# Minibinder variants against an ERCC4 domain-containing protein

Target, an ERCC4 domain-containing protein from Thermoproteaceae (possibly a single domain): MQVIVDSREYRSDVVRYIKEAGCQTIQRQLDVGDYIAGRFIIERKSANDFLSSIVDGRLFDQITRLKASGLKPLLIVEGDLWEAVEYRGVHPNAVLGAQISALRMGLSIIYTPSPERTGHAICIAARQSEREGGIRIPHVKGRSLREQQLALLTALPGVGVKTAEALLKKYGTPLNALNNYYNWPLSEKALAKIRRILGERYEEGGGGLTQYL

Starting design, a 92-residue minibinder: MFERLFDLMGLSESEREWFTRLLEKVIDLAASGDEDLQRKGARRMFGIFMMMDIDFDDPDRMRAFLQIVLEVFSGNQEVLQEALDATEYYAR

The predicted pose of the binder on its target:
Amino acid sequence: MQVIVDSREYRSDVVRYIKEAGCQTIQRQLDVGDYIAGRFIIERKSANDFLSSIVDGRLFDQITRLKASGLKPLLIVEGDLWEAVEYRGVHPNAVLGAQISALRMGLSIIYTPSPERTGHAICIAARQSEREGGIRIPHVKGRSLREQQLALLTALPGVGVKTAEALLKKYGTPLNALNNYYNWPLSEKALAKIRRILGERYEEGGGGLTQYL
Amino acid sequence: MFERLFDLMGLSESEREWFTRLLEKVIDLAASGDEDLQRKGARRMFGIFMMMDIDFDDPDRMRAFLQIVLEVFSGNQEVLQEALDATEYYAR
Repeated sequence: MQVIVDSREYRSDVVRYIKEAGCQTIQRQLDVGDYIAGRFIIERKSANDFLSSIVDGRLFDQITRLKASGLKPLLIVEGDLWEAVEYRGVHPNAVLGAQISALRMGLSIIYTPSPERTGHAICIAARQSEREGGIRIPHVKGRSLREQQLALLTALPGVGVKTAEALLKKYGTPLNALNNYYNWPLSEKALAKIRRILGERYEEGGGGLTQYL
Repeated sequence: MFERLFDLMGLSESEREWFTRLLEKVIDLAASGDEDLQRKGARRMFGIFMMMDIDFDDPDRMRAFLQIVLEVFSGNQEVLQEALDATEYYAR
């Protein structure tokens, strides 16, 4: 399993523990996030930095940037959160509210006591590709024809990489596979979602804050 | 200015005291006349938004929050618009 490590995190103890947990590391300069593991883009924060980011509003900006990557945002808060809350005098309900709000904004949050546990957690997150039916390829420029064909089918609900490859082998082209979607080996629920995606007319979005003002 | 929102949220006295201190700091930053400090205030206002976990499906709470944003940042329309845009992004 491979983990992409931002250059600013490369010399941290966490990288050693990622390797110790059995994952390989690749150093890259990332525009956002500290690590990429499977489909996760991961930010690492100490408990104290986490509280600072809530109070000064930086967490909001960071969630925005992580979401723009197209990967699943994951924050790892390292250290004893509730000791830090007591020391800084942040109201406990404000911290709980910020966590709930972050979750509703699409940020997943986990807590680790040390860099060792953070490294192991990152390697475990990299293994997420097996749950989705194969290796999830991070967004990279210059995708091959084969990668583009697989990406087209895996964009559909219930279609992992193994299923998409089997469909391409059976039907030869993505177009022929799509024309036969009703015969795909998927649940009725997944087929119903695919039928809507392929069959309903495109509509532009609407709405905004004006409905509240 | 804050009491309408605090009442709608059902905040305890200790919560009201905490958020009042934060909001007063935001007002000071917004009134500073320094655009960088005004943006810092707007960012802190969104920290408050997150800490309150305002339900996007509750129009009374959202309206009360947005009226505070409008009043506090009325002195710099660029900063105000940035704050409104950020709220809209996460209301979705």

The site spans two largely helical stretches of the target, where I54, F60, A94, A102 and M105 provide a hydrophobic surface among the polar D56, R58, T64, S101 and R104. The starting binder meets this surface with helices 3 and 5, while helix 2 reaches target H91 and N93. Helices 4 and 5 and the loop after helix 3 also touch the target's C-terminal tail, around L209 and Y212.

All structures and binding effects described here are predictions, not experimental measurements. Each mutant is made from and compared with the working design, the best sequence up to that point.

## 1. S14Q

Checked computationally, S14Q looks like a downgrade in binding. Binder S14, in helix 2, hydrogen-bonds to H91 in a target loop, whereas glutamine only rests against it. The longer side chain may place its polar end poorly, and new contacts elsewhere, including binder F19 with target A94, do not compensate. The starting sequence remains the working design.

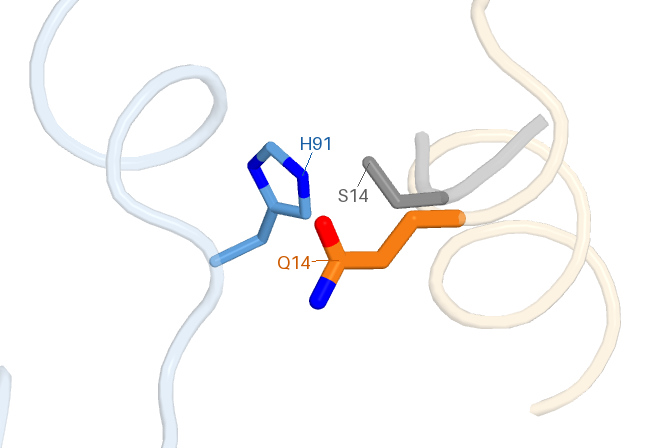
S14Q beside target H91, with the old side chain in gray, the new one in orange and the target in blue. Throughout, dashed lines are the polar contacts of just the one model drawn; the text goes by what most predictions agree on, which may be fewer bonds.

## 2. F19E/I54D

The prediction for F19E/I54D is a large loss in affinity. Binder F19 in helix 2 and binder I54 in the loop only graze target A94 and R104, respectively, yet the mutant cannot be placed reliably on the target. Charges at these hydrophobic positions may disturb the binder's own packing, although their effects cannot be separated. Neither is kept.

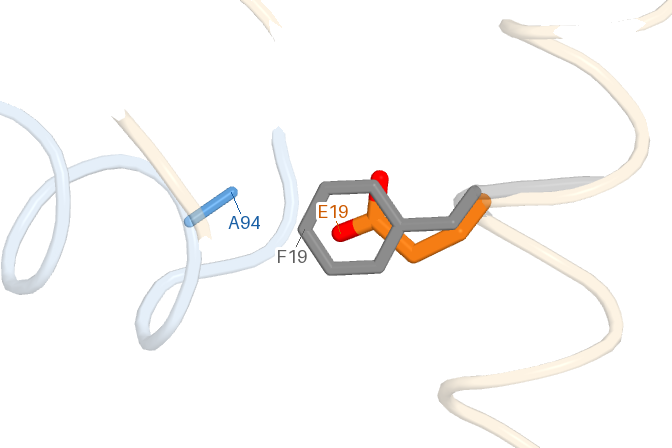
F19E near target A94, with the mutant overlaid on the earlier design's pose.

## 3. R63I/E88Y

The R63I/E88Y mutant, modelled with the target, is seemingly no different as a binder. In binder helix 4, R63 had hydrogen-bonded to the backbone of target Y212, and in helix 5, E88 had touched target G208 and L209. Neither replacement holds a persistent contact, which suggests that these tail interactions contribute little. The working design is unchanged.

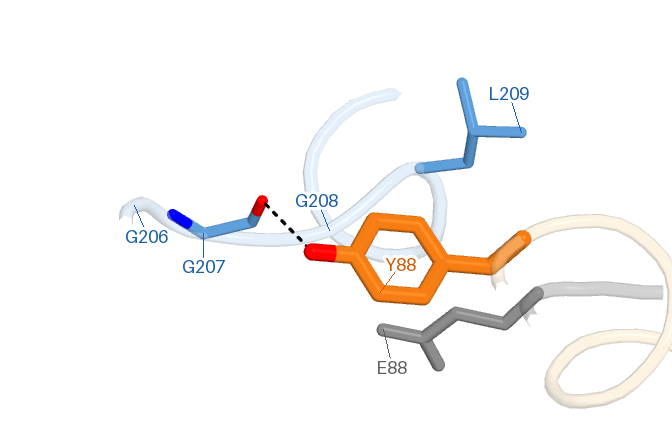
E88Y with target G206, G207, G208 and L209.

## 4. M50N/Y90Q

Predicted binding after M50N/Y90Q is sharply reduced. Binder M50, in helix 3, lies against target F60, S101, A102 and M105. Binder Y90, in helix 5, touches target M105 and hydrogen-bonds to T64 and the F60 backbone. The mutant has no well-defined binding mode, plausibly because small polar amides cover this greasy patch poorly. Both mutations are dropped.

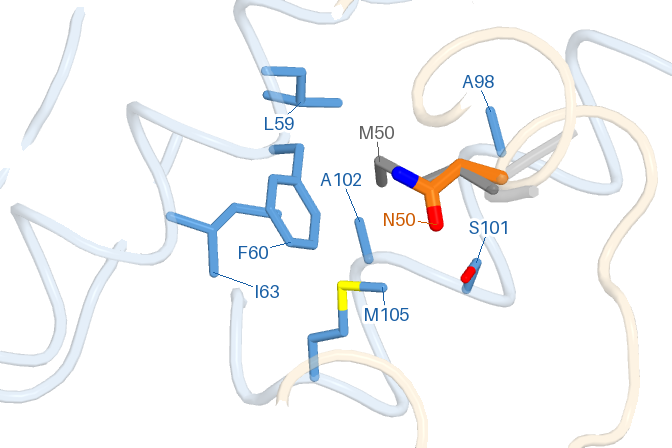
M50N overlaid on the earlier design's pose, among target residues including F60, S101, A102 and M105.

## 5. M50W/A86W

Introducing M50W/A86W greatly decreases the computed affinity. Binder W50 keeps the methionine's partners, adds target I63 and makes a backbone hydrogen bond to target S101. In helix 5, W86 touches target F60 as alanine did. Binder M51, however, shifts from target A94 to A98, and binder R43 loses target G57. One or both bulky rings may unseat their neighbours, and the pair is discarded.

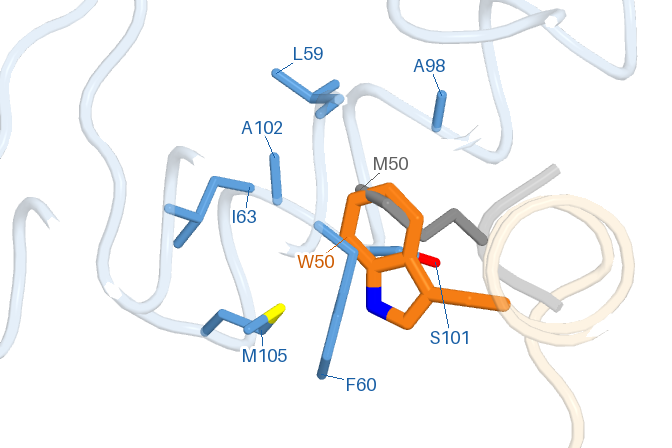
M50W among target residues including F60, I63, S101 and M105.

## 6. M50P

M50P, when placed in the working design, shifts predicted binding very unfavorably. No dependable complex emerges. Proline cannot match methionine's reach toward target F60 and M105, and it lacks the backbone NH that supports a helix, so both the interface packing and binder helix 3 probably suffer. M50 stays.

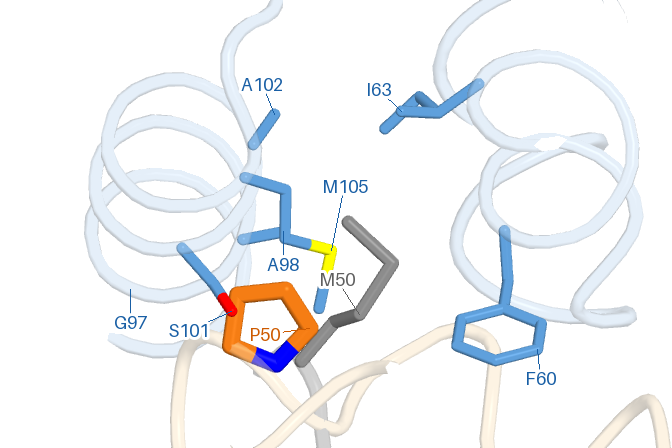
M50P superimposed on the earlier design's pose, near target F60, A98, S101 and M105.

## 7. F56P

Evaluated in silico, F56P looks like an upgrade in binding. Binder F56, in the loop after helix 3, had made a backbone hydrogen bond to target Y212. Proline has no lasting target contact, and binder M62, L66 and E88 also give up contacts with the tail. These losses do not explain the gain, though proline may stiffen the loop in a useful shape. F56P enters the working design.

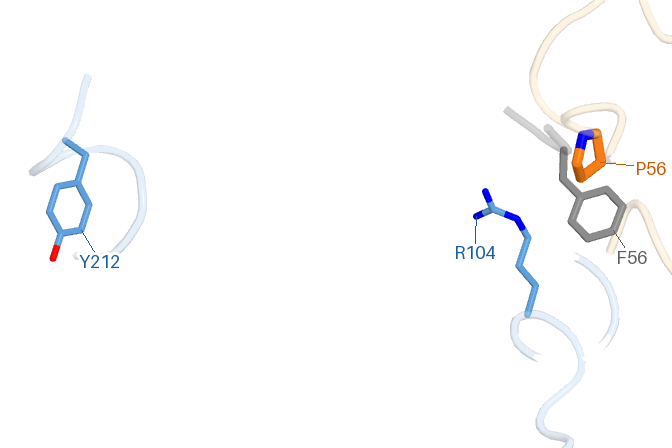
F56P with target R104 and Y212.

## 8. R43Y

For R43Y, the computed result is a probable loss in affinity. Binder R43, in helix 3, lies along target G57 and R58, whereas tyrosine only brushes target D56, G57 and D61. A long, flexible, positive side chain may suit this aspartate-flanked turn better than a rigid ring. R43 is retained.

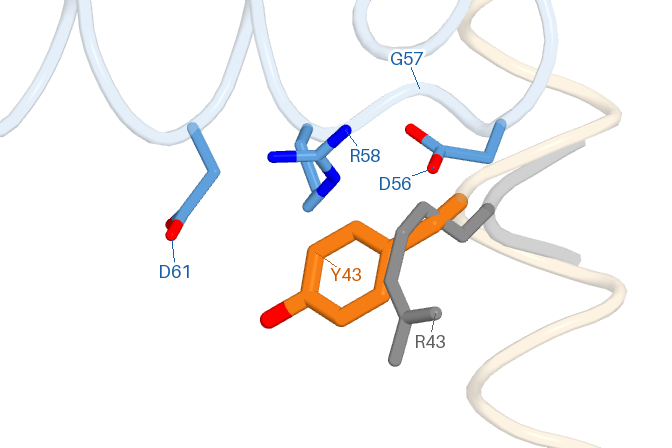
R43Y beside target D56, G57, R58 and D61.

## 9. M50V

Modelled with the target, the M50V mutant appears to be a much weaker binder. In the working design, M50 contacts target F60, S101, A102 and M105, with a backbone hydrogen bond to S101. With valine, the binder's placement becomes uncertain. Hydrophobicity alone seems insufficient, perhaps because a short, branched side chain cannot span this surface. The mutation is set aside.

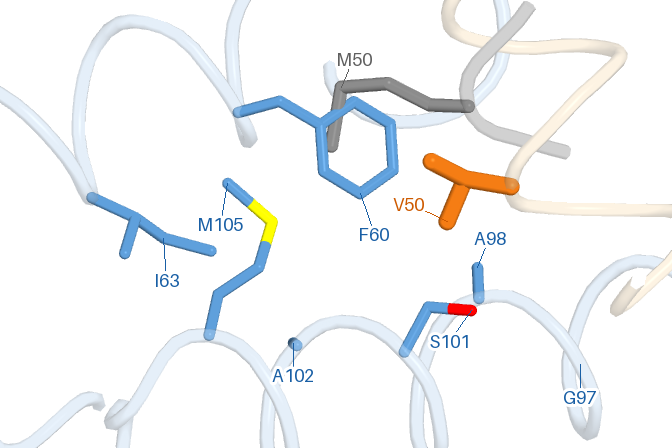
M50V with nearby target residues, including F60, S101, A102 and M105.

## 10. Y90F

Binding after Y90F is predicted to be essentially unchanged. At this stage binder Y90 leans on target F60 and M105 without hydrogen bonding, and phenylalanine contacts target S101 and M105. The ring seems to do the same job without its hydroxyl. With no clear gain, the working design keeps tyrosine.

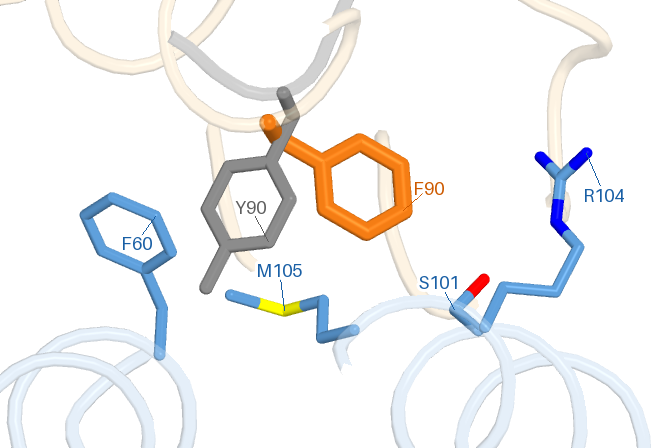
Y90F with target F60, S101, R104 and M105, the old binder overlaid on the new pose.

## 11. F19L

Introducing F19L markedly lowers the predicted affinity. Binder F19 only skims target A94, and leucine makes no consistent target contact, while binder Y90 gains a hydrogen bond to target R104. These small changes do not account for so large a loss. The aromatic ring may brace the binder's own helices, which would also fit F19E/I54D. F19 is kept.

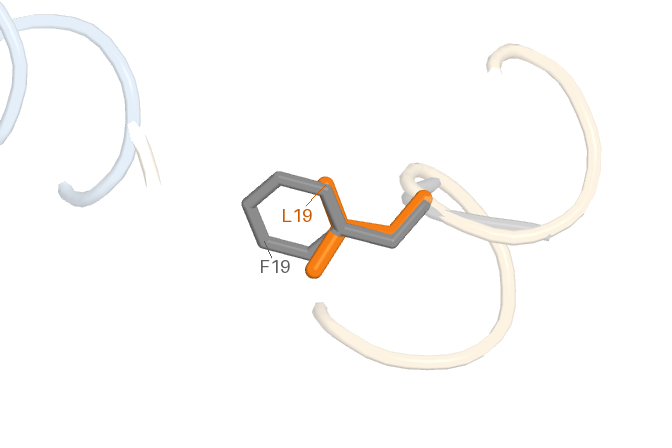
F19L with the old binder overlaid on the new pose and no target residue near enough to draw.

## 12. M51H

Placed in the working design, M51H shifts modelled binding steeply downward. Binder M51, in helix 3, bridges target I54 and A94, one from each helical stretch of the site. The histidine mutant finds no convincing position on the target. A rigid, polar ring is probably a poor substitute for a flexible, nonpolar chain here, and it is not adopted.

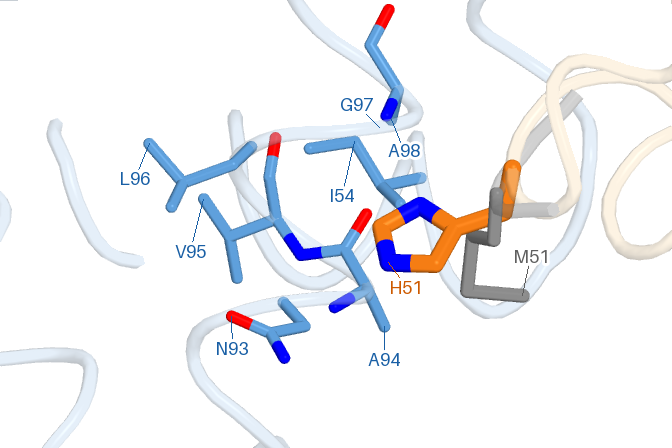
M51H superimposed on the earlier design's pose, near target I54, A94, G97 and A98.

## 13. M50T/M51F

Checked computationally, M50T/M51F looks like a severe downgrade in binding. The adjacent binder methionines together cover target I54, F60, A94, A102 and M105, and without them the complex is poorly defined. Threonine may be too short and phenylalanine too rigid, but this mutant isolates neither effect. Both methionines remain.

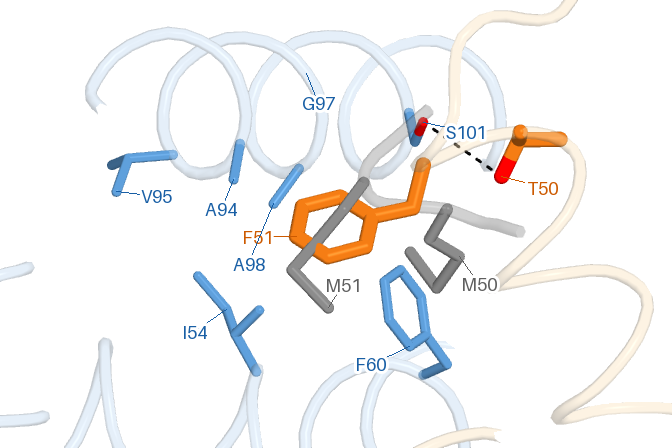
M50T/M51F among target residues including I54, F60, A94 and S101.

## 14. F46I/D53A

The prediction for F46I/D53A is a large gain in affinity. In binder helix 3, I46 touches target F60 as phenylalanine did. In the loop, D53 had contacted target G97 and I100, hydrogen-bonded to S101 and formed a salt bridge with R104, whereas alanine keeps only G97. Binder P56 now meets target R104, and binder Y89 gains target F60 and T64.

Smaller side chains may let the binder settle closer, and the aspartate may have cost more to strip of water than its polar bonds repaid. Neither mutation can be credited alone, and both join the working design.

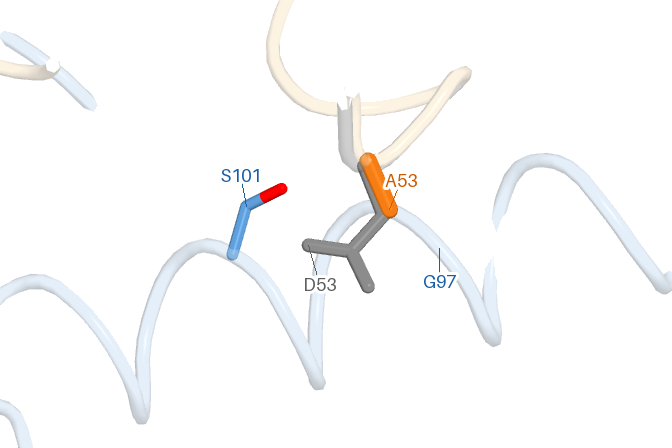
D53A with target G97 and S101, the old binder overlaid on the new pose.

## 15. R43S/P56A

The modelled R43S/P56A mutant is seemingly a far weaker binder. Binder R43 had rested on target D56, G57 and R58, while serine hardly reaches the surface. Binder A56 exchanges proline's contact with target R104 for a backbone hydrogen bond to target Y212, and binder E15, F19 and A86 also lose contacts. The result fits the earlier preferences for arginine and proline without showing which matters more. Neither mutation is carried forward.

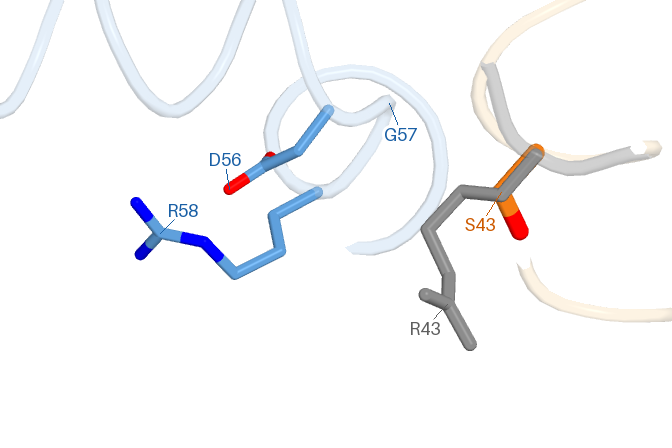
R43S beside target D56, G57 and R58.

## 16. E88L

Computed binding after E88L is about the same. Binder E88 has no stable target contact in the working design, while leucine reaches target G208, L209 and Y212. Binder F19 meanwhile loses target A94. As with R63I/E88Y, changing contacts with the tail seems to matter little, perhaps because that glycine-rich segment is mobile. E88 stays.

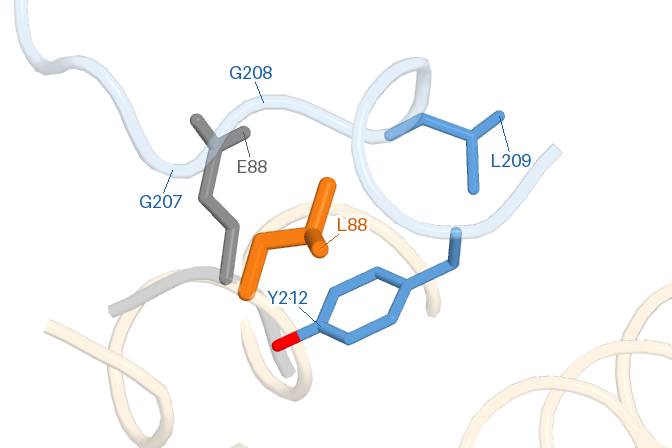
E88L with target G207, G208, L209 and Y212.

## 17. M51W

Introducing M51W strongly decreases the expected affinity. Tryptophan retains target I54 and A94, adds F60 and A98, and hydrogen-bonds to the target I54 backbone. Along helix 3, however, binder R43, I46 and M50 lose target D56, F60 and L59, respectively. The large ring appears to win its contacts at the expense of the rest of the helix, and it is not kept.

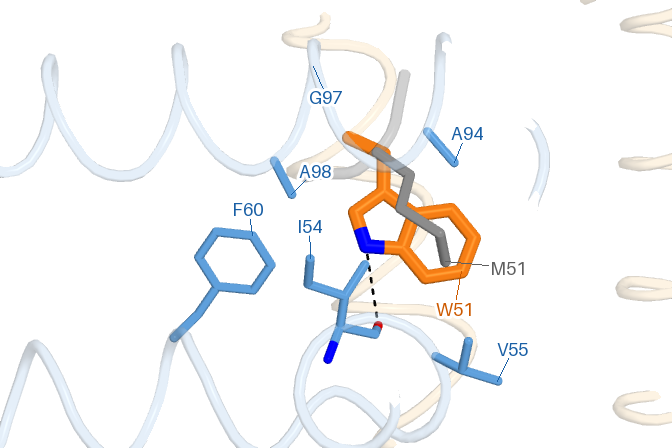
M51W among target residues including I54, F60, A94 and A98.

## 18. S14N/Y90W

S14N/Y90W, when placed in the working design, shifts predicted binding unfavorably. Binder N14 preserves the hydrogen bond to target H91. Binder W90 gives up tyrosine's hydrogen bond to target S101 and spreads over target F60, I63, T64, K67 and M105, with a backbone hydrogen bond to R104. Binder Y89 loses target F60 and M105, and binder M50 loses target L59. Crowding by tryptophan is plausible, but a cost from asparagine cannot be excluded. Neither is adopted.

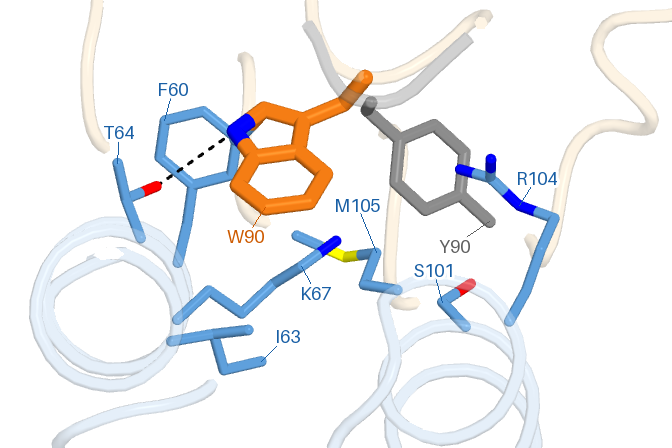
Y90W with target F60, I63, T64, K67, S101, R104 and M105.

## The final design

The best design overall carries F46I/D53A/F56P: MFERLFDLMGLSESEREWFTRLLEKVIDLAASGDEDLQRKGARRMIGIFMMMAIDPDDPDRMRAFLQIVLEVFSGNQEVLQEALDATEYYAR

It is predicted to bind far better than the starting design. Its interface is modelled with confidence and centres on the target's two helical stretches and the H91 loop, with no persistent contact to the tail.

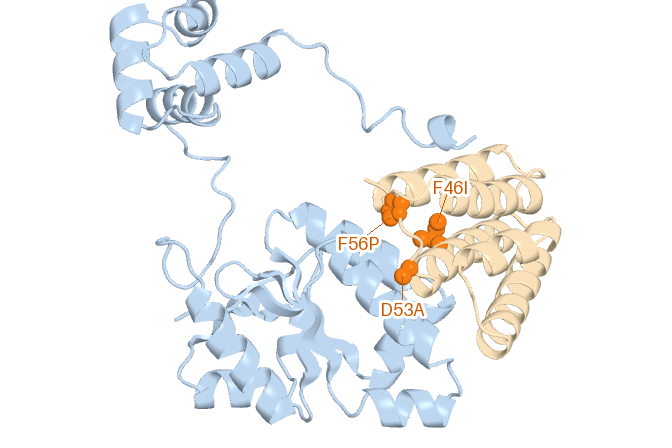
The final complex, with the target in pale blue, the binder in pale orange and the side chains that differ from the start as orange spheres.

## What this target wants from a binder

The predictions favor flexible, nonpolar side chains at the centre of the interface: binder M50 against target F60, A102 and M105, and binder M51 against target I54 and A94. Every mutant that replaces either methionine fares far worse. Nearby in the binder, they favor I46 and A53 as a pair, and proline at loop position 56.

Around this core, the favored binder has a long, positive R43 along target D56 to R58, a small, polar S14 bonded to target H91, and an aromatic F19, despite its light target contact. Tyrosine and phenylalanine serve similarly at binder position 90, against target M105. Binder E15, W18, R44 and Y89 also contact the target but are untested.

The predictions argue against short, polar, helix-breaking or bulky replacements for the methionines, and against tryptophans that add contacts while displacing those of their neighbours. They show no benefit from reaching for the target's tail, and no need to preserve the salt bridge to target R104.